# Design review: a minibinder for an ABM domain-containing protein

The site on this ABM domain-containing protein poses a mixed chemical problem. An exposed helical stretch sets small nonpolar side chains among acidic ones, while the neighboring strands present both leucines and charged groups. A binder has to cover the nonpolar surface without stripping water from charges it cannot pair. All structures and outcomes here are computed, and none is a laboratory measurement.

Target sequence: MSVVIELLKFQVDPNRRESFIQQDAEIWTTALAKYPGFLSKEVWINPHNLSEVTFIIRWATREQWKAIFEADLAVIDSKFAQALGDTYQLIESAEYQVRKFPHT

Starting binder sequence: SNSSVKATVLKKTEERLILDVRVRAGDEEYRFTIEFSRGNAKQKFREAVKRVVDFLARNGVSEEERLAVLRDLAAQILRHLQEVFGYEYKRR

Here is the predicted structure of the unmutated complex.
Amino acid sequence: MSVVIELLKFQVDPNRRESFIQQDAEIWTTALAKYPGFLSKEVWINPHNLSEVTFIIRWATREQWKAIFEADLAVIDSKFAQALGDTYQLIESAEYQVRKFPHT
Amino acid sequence: SNSSVKATVLKKTEERLILDVRVRAGDEEYRFTIEFSRGNAKQKFREAVKRVVDFLARNGVSEEERLAVLRDLAAQILRHLQEVFGYEYKRR
């Protein structure tokens, strides 16, 4: 089993981007960090597209990531949506598997 | 516990699912209906959660008990959505 990357890309109102990032950290990242297998989350912004926010989430295994109860995810999502309203939209969701490449 | 929620099917077709939601907090009860379609399931789910959490909060239900009730609500609604629409919850 290998580390898995969850990539989520959002379009947000540029004037609300910092609030979106802050609320994501307080609501989503805080909640996900309590689950087995959560390793890290990075937040990327695109200097050429101020409406874009990308989350890069690392999970220890795909099994641990997918074991999170859907009802728990739905409750977290609802809390986040209440905080942000219709100010954001998911535009890309992708999964990657990290390969270990020995060098020298 | 004295807090609970039940979501029951009032009507279902291939295009529509109408649920009756009843939530209790001690002697208080709140009841509403909510209608799902394939295209709005996530939005309507969020609406149901907001109504239930608002009711529980204004009736002094602890945060821990509110989360347990919301998890139960979510499980019941997602089960109905899966049964009728083949719905699978996707994160965000």
């Amino acid at each position: 089993m290998s580390v898995v990357i969850e990539l989520l890309k959002f379009q947000v109102d540029p004037n609300r981007r910092e609030s979106f990032i802050q609320q994501d950290a307080e609501i989503w990242t805080t909640a996900l960090a309590k689950y087995p297998g959560f390793l890290s989350k990075e937040v990327w912004i695109n200097p050429h597209n101020l409406s874009e926010v990308t989350f890069i989430i690392r999970w220890a295994t795909r099994e641990q990531w997918k074991a999170i109860f859907e009802a728990d995810l739905a409750v977290i999502d609802s809390k986040f949506a209440q905080a942000l309203g219709d100010t954001y939209q998911l535009i890309e969701s992708a999964e990657y598997q990290v390969r270990k490449f020995p060098h020298t | 516990s004295n807090s609970s929620v039940k979501a029951t099917v009032l009507k279902k077709t291939e295009e529509r699912l109408i649920l009756d939601v009843r939530v209790r907090a001690g002697d208080e009860e709140y009841r509403f209906t909510i209608e799902f379609s394939r295209g709005n399931a996530k939005q309507k789910f969020r609406e149901a959660v907001k109504r239930v959490v608002d009711f529980l909060a204004r009736n002094g239900v602890s945060e821990e008990e509110r989360l347990a009730v919301l998890r139960d609500l979510a499980a019941q609604i997602l089960r109905h959505l899966q049964e009728v629409f083949g719905y699978e919850y996707k994160r965000r």

The 92-residue binder meets the target with two helices and a C-terminal loop. Helix 1 lies along target Ala74 to Gln82, helix 2 covers target Phe69 to Val75, and the loop runs from that same stretch toward the strands.

## The loop tip and the helical faces

R92Q is predicted to come out about level with the starting design. Binder Arg92 forms a salt bridge with target Asp24 and lies against Leu8, Phe10, Trp28 and Phe55, but it also sits near the positive Lys41. Glutamine exchanges all of this for contact with target Leu90. Relief from repulsion may offset the lost interactions, and the start remains the reference.

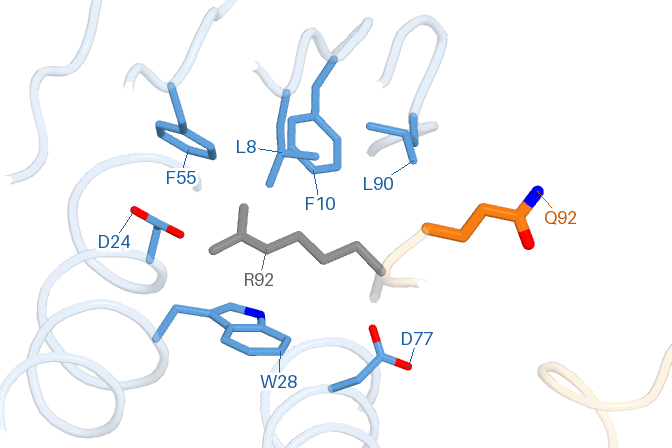
R92Q is shown with the old side chain in gray, the new one in orange, and target residues including Asp24, Trp28 and Leu90 in blue. These views use one predicted model apiece and draw its polar contacts as dashes; some don't hold up in repeat predictions, and the text doesn't count them.

With K42R, the binder is expected to bind about equally well. Lys42 on helix 1 only grazes target Asp77, whereas arginine forms a salt bridge with it. Ion pairs compete with hydration, which may explain why the closer pairing adds little. Lysine stays.

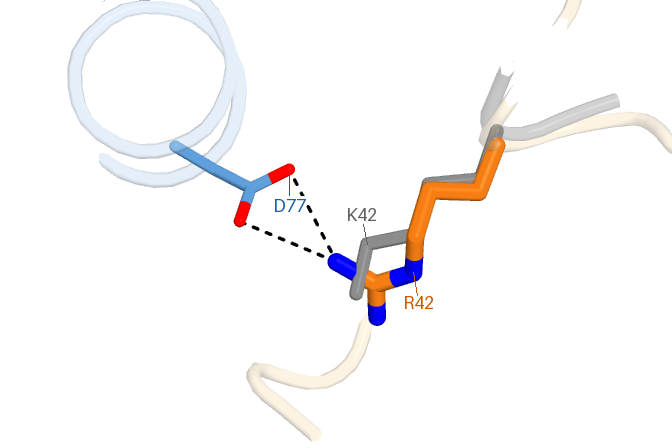
K42R is shown beside target Asp77.

For L78K, the computed effect on binding is strongly unfavorable. Leu78 on helix 2 rests against target Glu70 and Ala71, and with lysine there the binder has no reliable placement. Despite the nearby acid, this spot seems to call for nonpolar packing against the alanine methyl and the glutamate's carbon chain. Leucine is retained.

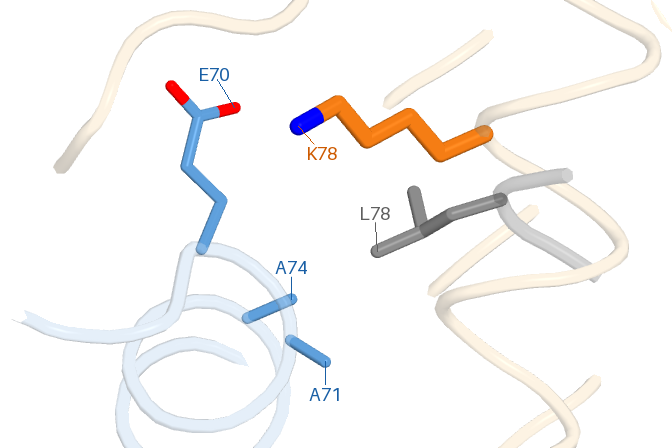
L78K is shown with target Glu70, Ala71 and Ala74.

Modelling suggests that F45A enhances recognition of the target. Phe45 on helix 1 contacts target Ala74, while the much smaller alanine just brushes Ser78. The ring may be too bulky to let the surrounding interface settle. This variant becomes the best design so far, and Ala45 carries forward.

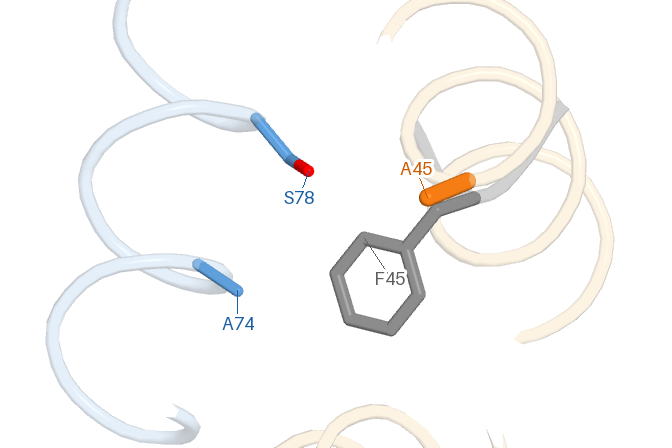
F45A is shown with target Ala74 and Ser78.

## The C-terminal loop and its helical neighbors

A74T with R91L is predicted to fall far behind the best design so far. Binder Ala74 on helix 2 sits against target Ala71, and binder Arg91 pairs with target Glu6 while contacting Leu8 and Trp65. The variant yields no dependable complex and is set aside. A branched threonine could crowd the helices, and leucine cannot keep the salt bridge, but the two effects are not separated.

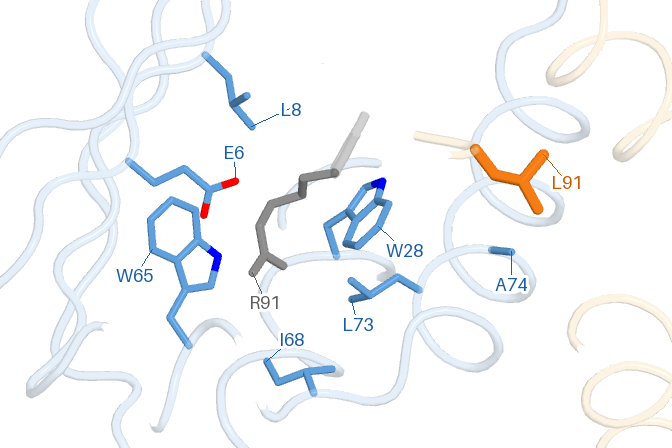
R91L is overlaid on the earlier design's pose, near target Glu6, Leu8 and Trp65.

If L78A and Y89M are made together, predicted binding is much worse. Binder Leu78 covers target Glu70 and Ala71, while Tyr89 in the loop lies over target Glu70, Leu73 and Ala74 and hydrogen-bonds to the Leu73 backbone. The variant's position on the target is uncertain. Shortening the leucine, losing the ring, or both could be responsible, and neither substitution is kept.

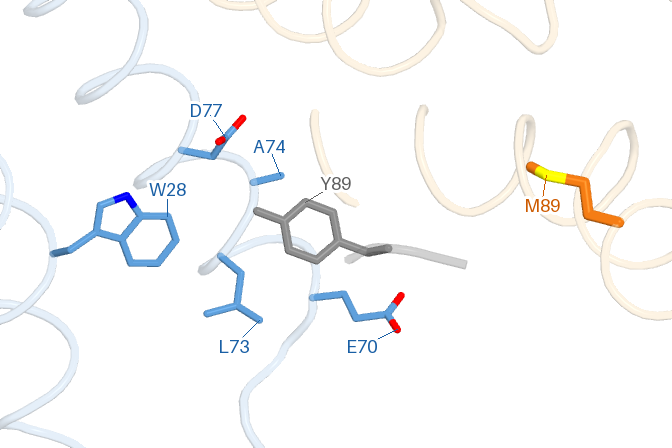
Y89M is overlaid on the earlier design's pose, near target Glu70, Leu73 and Ala74.

For R46S with R92V, the computed verdict is strongly unfavorable. Arg46 on helix 1 pairs with target Asp77 and extends along Ser78 and Ala81, while binder Arg92 pairs with target Asp24. The short, neutral replacements can form neither salt bridge, and no convincing bound arrangement emerges. The earlier tolerance of glutamine at 92 casts suspicion on R46S, although valine may carry its own cost. Both arginines stay.

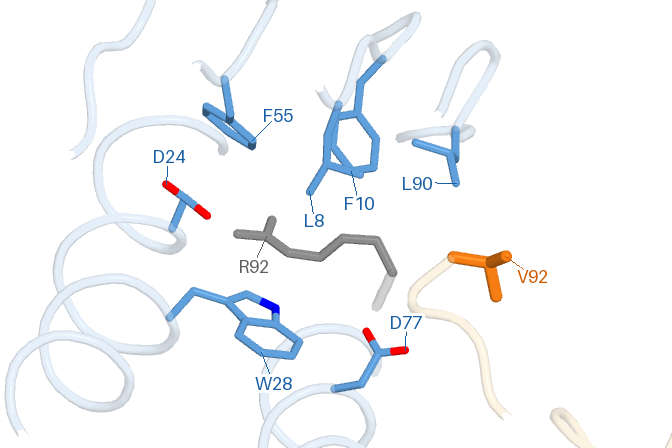
R92V is shown with target residues including Phe10, Asp24, Trp28 and Phe55.

Modelling suggests that R91I leaves recognition about unchanged. The loop gives up its salt bridge to target Glu6 and its contact with Trp65, and isoleucine instead nestles against Leu8, Trp28 and Leu73. Nonpolar packing appears to compensate, so a charge at binder position 91 is not essential in this setting. The best design so far keeps arginine.

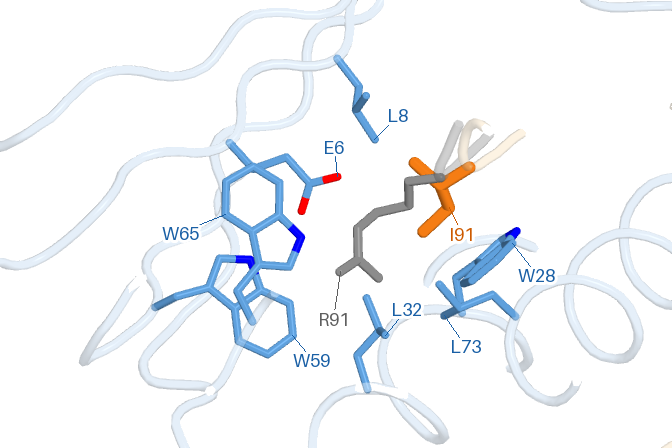
R91I is shown with target residues including Glu6, Leu8, Trp28 and Leu73.

## Around target Asp72 and Asp77

R71Y with L78H is expected to come out far behind the best design so far. On helix 2, Arg71 contacts target Phe69 and forms a salt bridge with Asp72, and Leu78 covers target Glu70 and Ala71. The variant cannot be placed with confidence and is dropped. Tyrosine lacks arginine's charge and histidine is more polar than leucine, so either could unsettle this helix's contact.

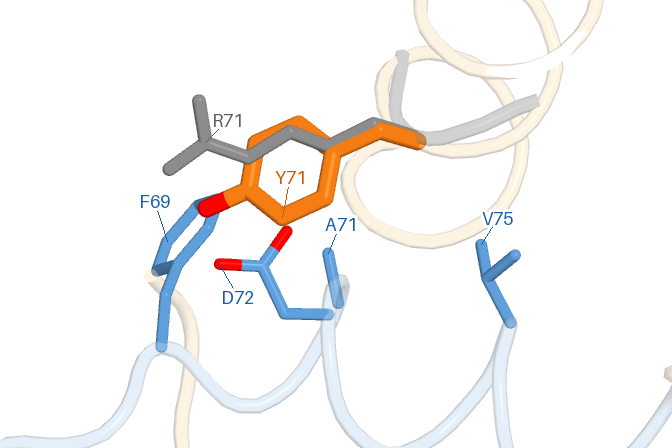
R71Y is overlaid on the earlier design's pose, with target Phe69, Ala71, Asp72 and Val75.

With K42N, the binder is predicted to bind less well. Binder Lys42 makes only glancing contact with target Asp77, and asparagine makes no consistent contact at all. Since lysine and arginine perform alike, a positive charge near this acid may matter more than a close salt bridge. Lys42 remains.

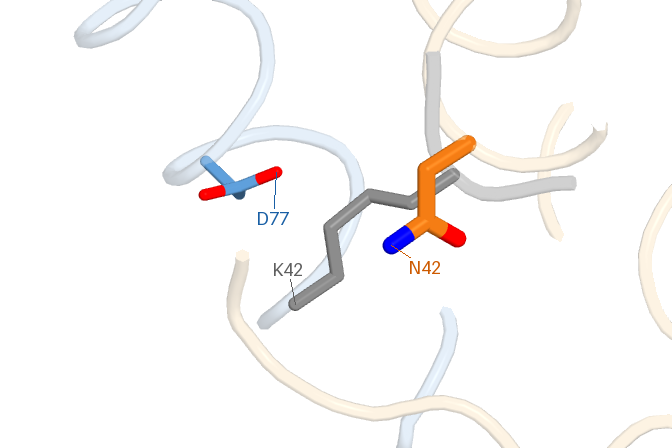
K42N is shown beside target Asp77.

## From target Glu70 to the strands

For E88H with Y89F, the computed effect on binding is favorable. Binder Glu88 has no stable partner on the target, whereas histidine lightly touches Glu70. Phe89 loses tyrosine's hydrogen bond to target Leu73 but keeps the packing on Glu70, Leu73 and Ala74, adding contact with Asp77 and a backbone hydrogen bond to Glu70. Removing a negative charge near an acidic surface may help, as may reseating the ring. Both substitutions carry forward, with their separate contributions unknown.

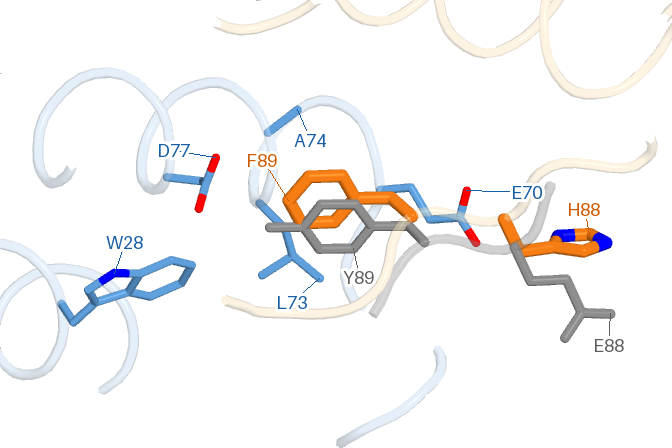
Y89F and E88H are shown with target Trp28, Glu70, Leu73, Ala74 and Asp77.

In this background, modelling suggests that R92Q enhances recognition. Binder Arg92 now contacts only target Leu90, and glutamine keeps that contact while adding Phe10. Meanwhile, binder Arg91 switches its salt bridge from target Glu6 to Asp24. The same substitution is neutral in the starting design, plausibly because there Arg92 has a salt bridge and broader packing to lose. Gln92 joins the best design so far.

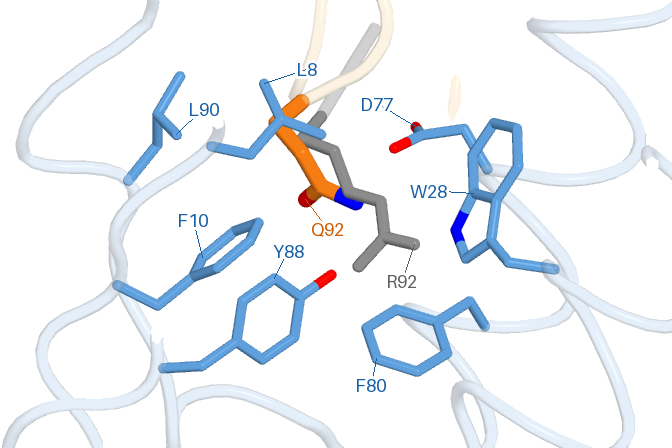
R92Q is shown with target residues including Leu8, Phe10, Trp28 and Leu90.

## Along the target helix to Gln82

K50L with L78R is predicted to rank far behind the best design so far. Lys50 on helix 1 lies against target Gln82, and leucine there finds no lasting contact. Binder position 78 leaves target Glu70, its arginine meeting Phe69 and pairing with Asp72 as the binder adopts a different pose. The new salt bridge apparently cannot make up for the arrangement it replaces, and neither substitution is kept.

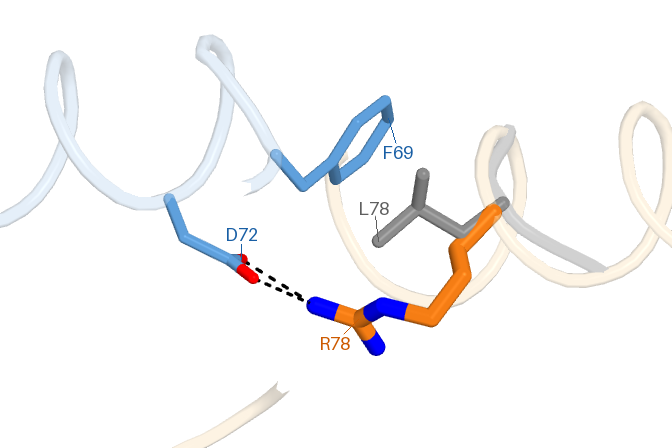
L78R is shown near target Phe69 and Asp72, with the old binder overlaid on the new pose.

If K50S and F89H are made, binding is expected to be much worse. Binder Ser50 scarcely reaches target Gln82, which lysine rests against. His89 keeps the backbone hydrogen bond to target Glu70 and the contacts with Leu73, Ala74 and Asp77, but no longer packs against Glu70. These modest changes do not fully explain so large a drop, though burying a polar ring may contribute. Lys50 and Phe89 stay.

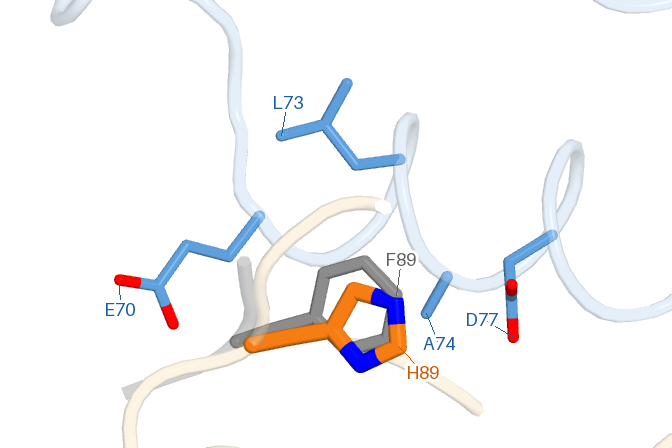
F89H is shown with target Glu70, Leu73, Ala74 and Asp77.

For A45I with R66E, the computed verdict is favorable. Neither Ala45 on helix 1 nor Arg66 on helix 2 holds a steady contact beforehand. Isoleucine skims target Ala74 and Ser78, glutamate forms a salt bridge with target Lys79, and binder Gln92 gains contact with target Ser93. The charge reversal is an appealing explanation, but it is not tested alone. Both substitutions carry forward.

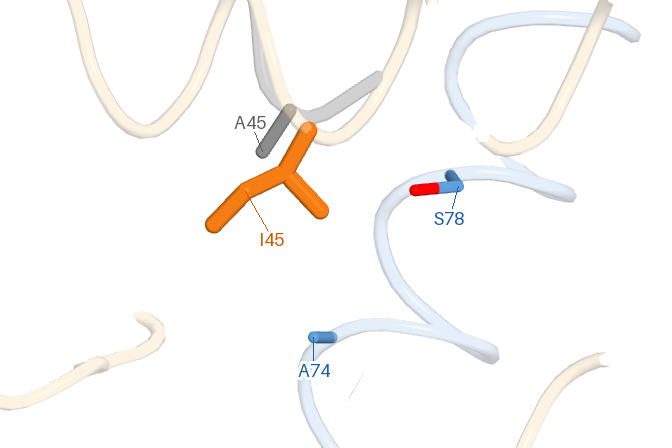
A45I is shown with target Ala74 and Ser78.

Modelling suggests that V49K with F89I severely hinders recognition. Val49 on helix 1 sits against target Ser78, and binder Phe89 spans target Glu70, Leu73, Ala74 and Asp77. With both replaced, no trustworthy complex is predicted. Lysine may force a charge into a close contact, and isoleucine may fail to cover the ring's footprint. Neither is adopted.

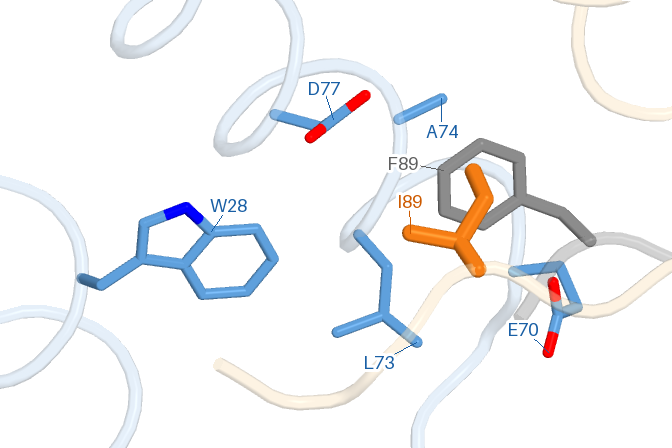
F89I is shown with target Trp28, Glu70, Leu73, Ala74 and Asp77.

## The whole interface

The best design overall differs from the start by F45I, R66E, E88H, Y89F and R92Q. It ranks far above the start in the predictions, and its interface is modelled with confidence.

Final binder sequence: SNSSVKATVLKKTEERLILDVRVRAGDEEYRFTIEFSRGNAKQKIREAVKRVVDFLARNGVSEEEELAVLRDLAAQILRHLQEVFGYHFKRQ

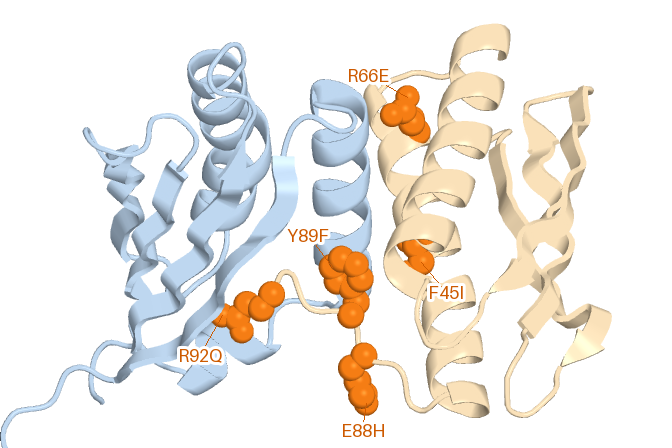
The final complex is shown with the target in pale blue, the binder in pale orange, and side chains that differ from the start as orange spheres.

The predictions favor nonpolar cover over target Glu70 to Val75. On the binder, that means Leu78 against target Glu70 and Ala71, a small Ala74 opposite target Ala71, Leu70 on target Val75, and a phenyl ring at 89. Further along, binder Val49 and the long Lys50 meet target Ser78 and Gln82. Of these, only position 78 is tested alone, and position 70 is never varied.

Around this core, the favored design pairs binder Arg46 with target Asp77, Arg71 with Asp72, Glu66 with Lys79, and Arg91 with Asp24, and binder His88 hydrogen-bonds to target Glu70. The predictions also favor a positive charge at binder position 42, an aliphatic residue at 45, and glutamine at 92 once His88 and Phe89 are present. Isoleucine is tolerated at 91 in the background tested.

The predictions disfavor phenylalanine at binder position 45 and asparagine at 42. Every variant that replaces Leu78, or puts methionine, histidine or isoleucine at 89, also fares far worse, although most of these carry a second substitution that may share the blame.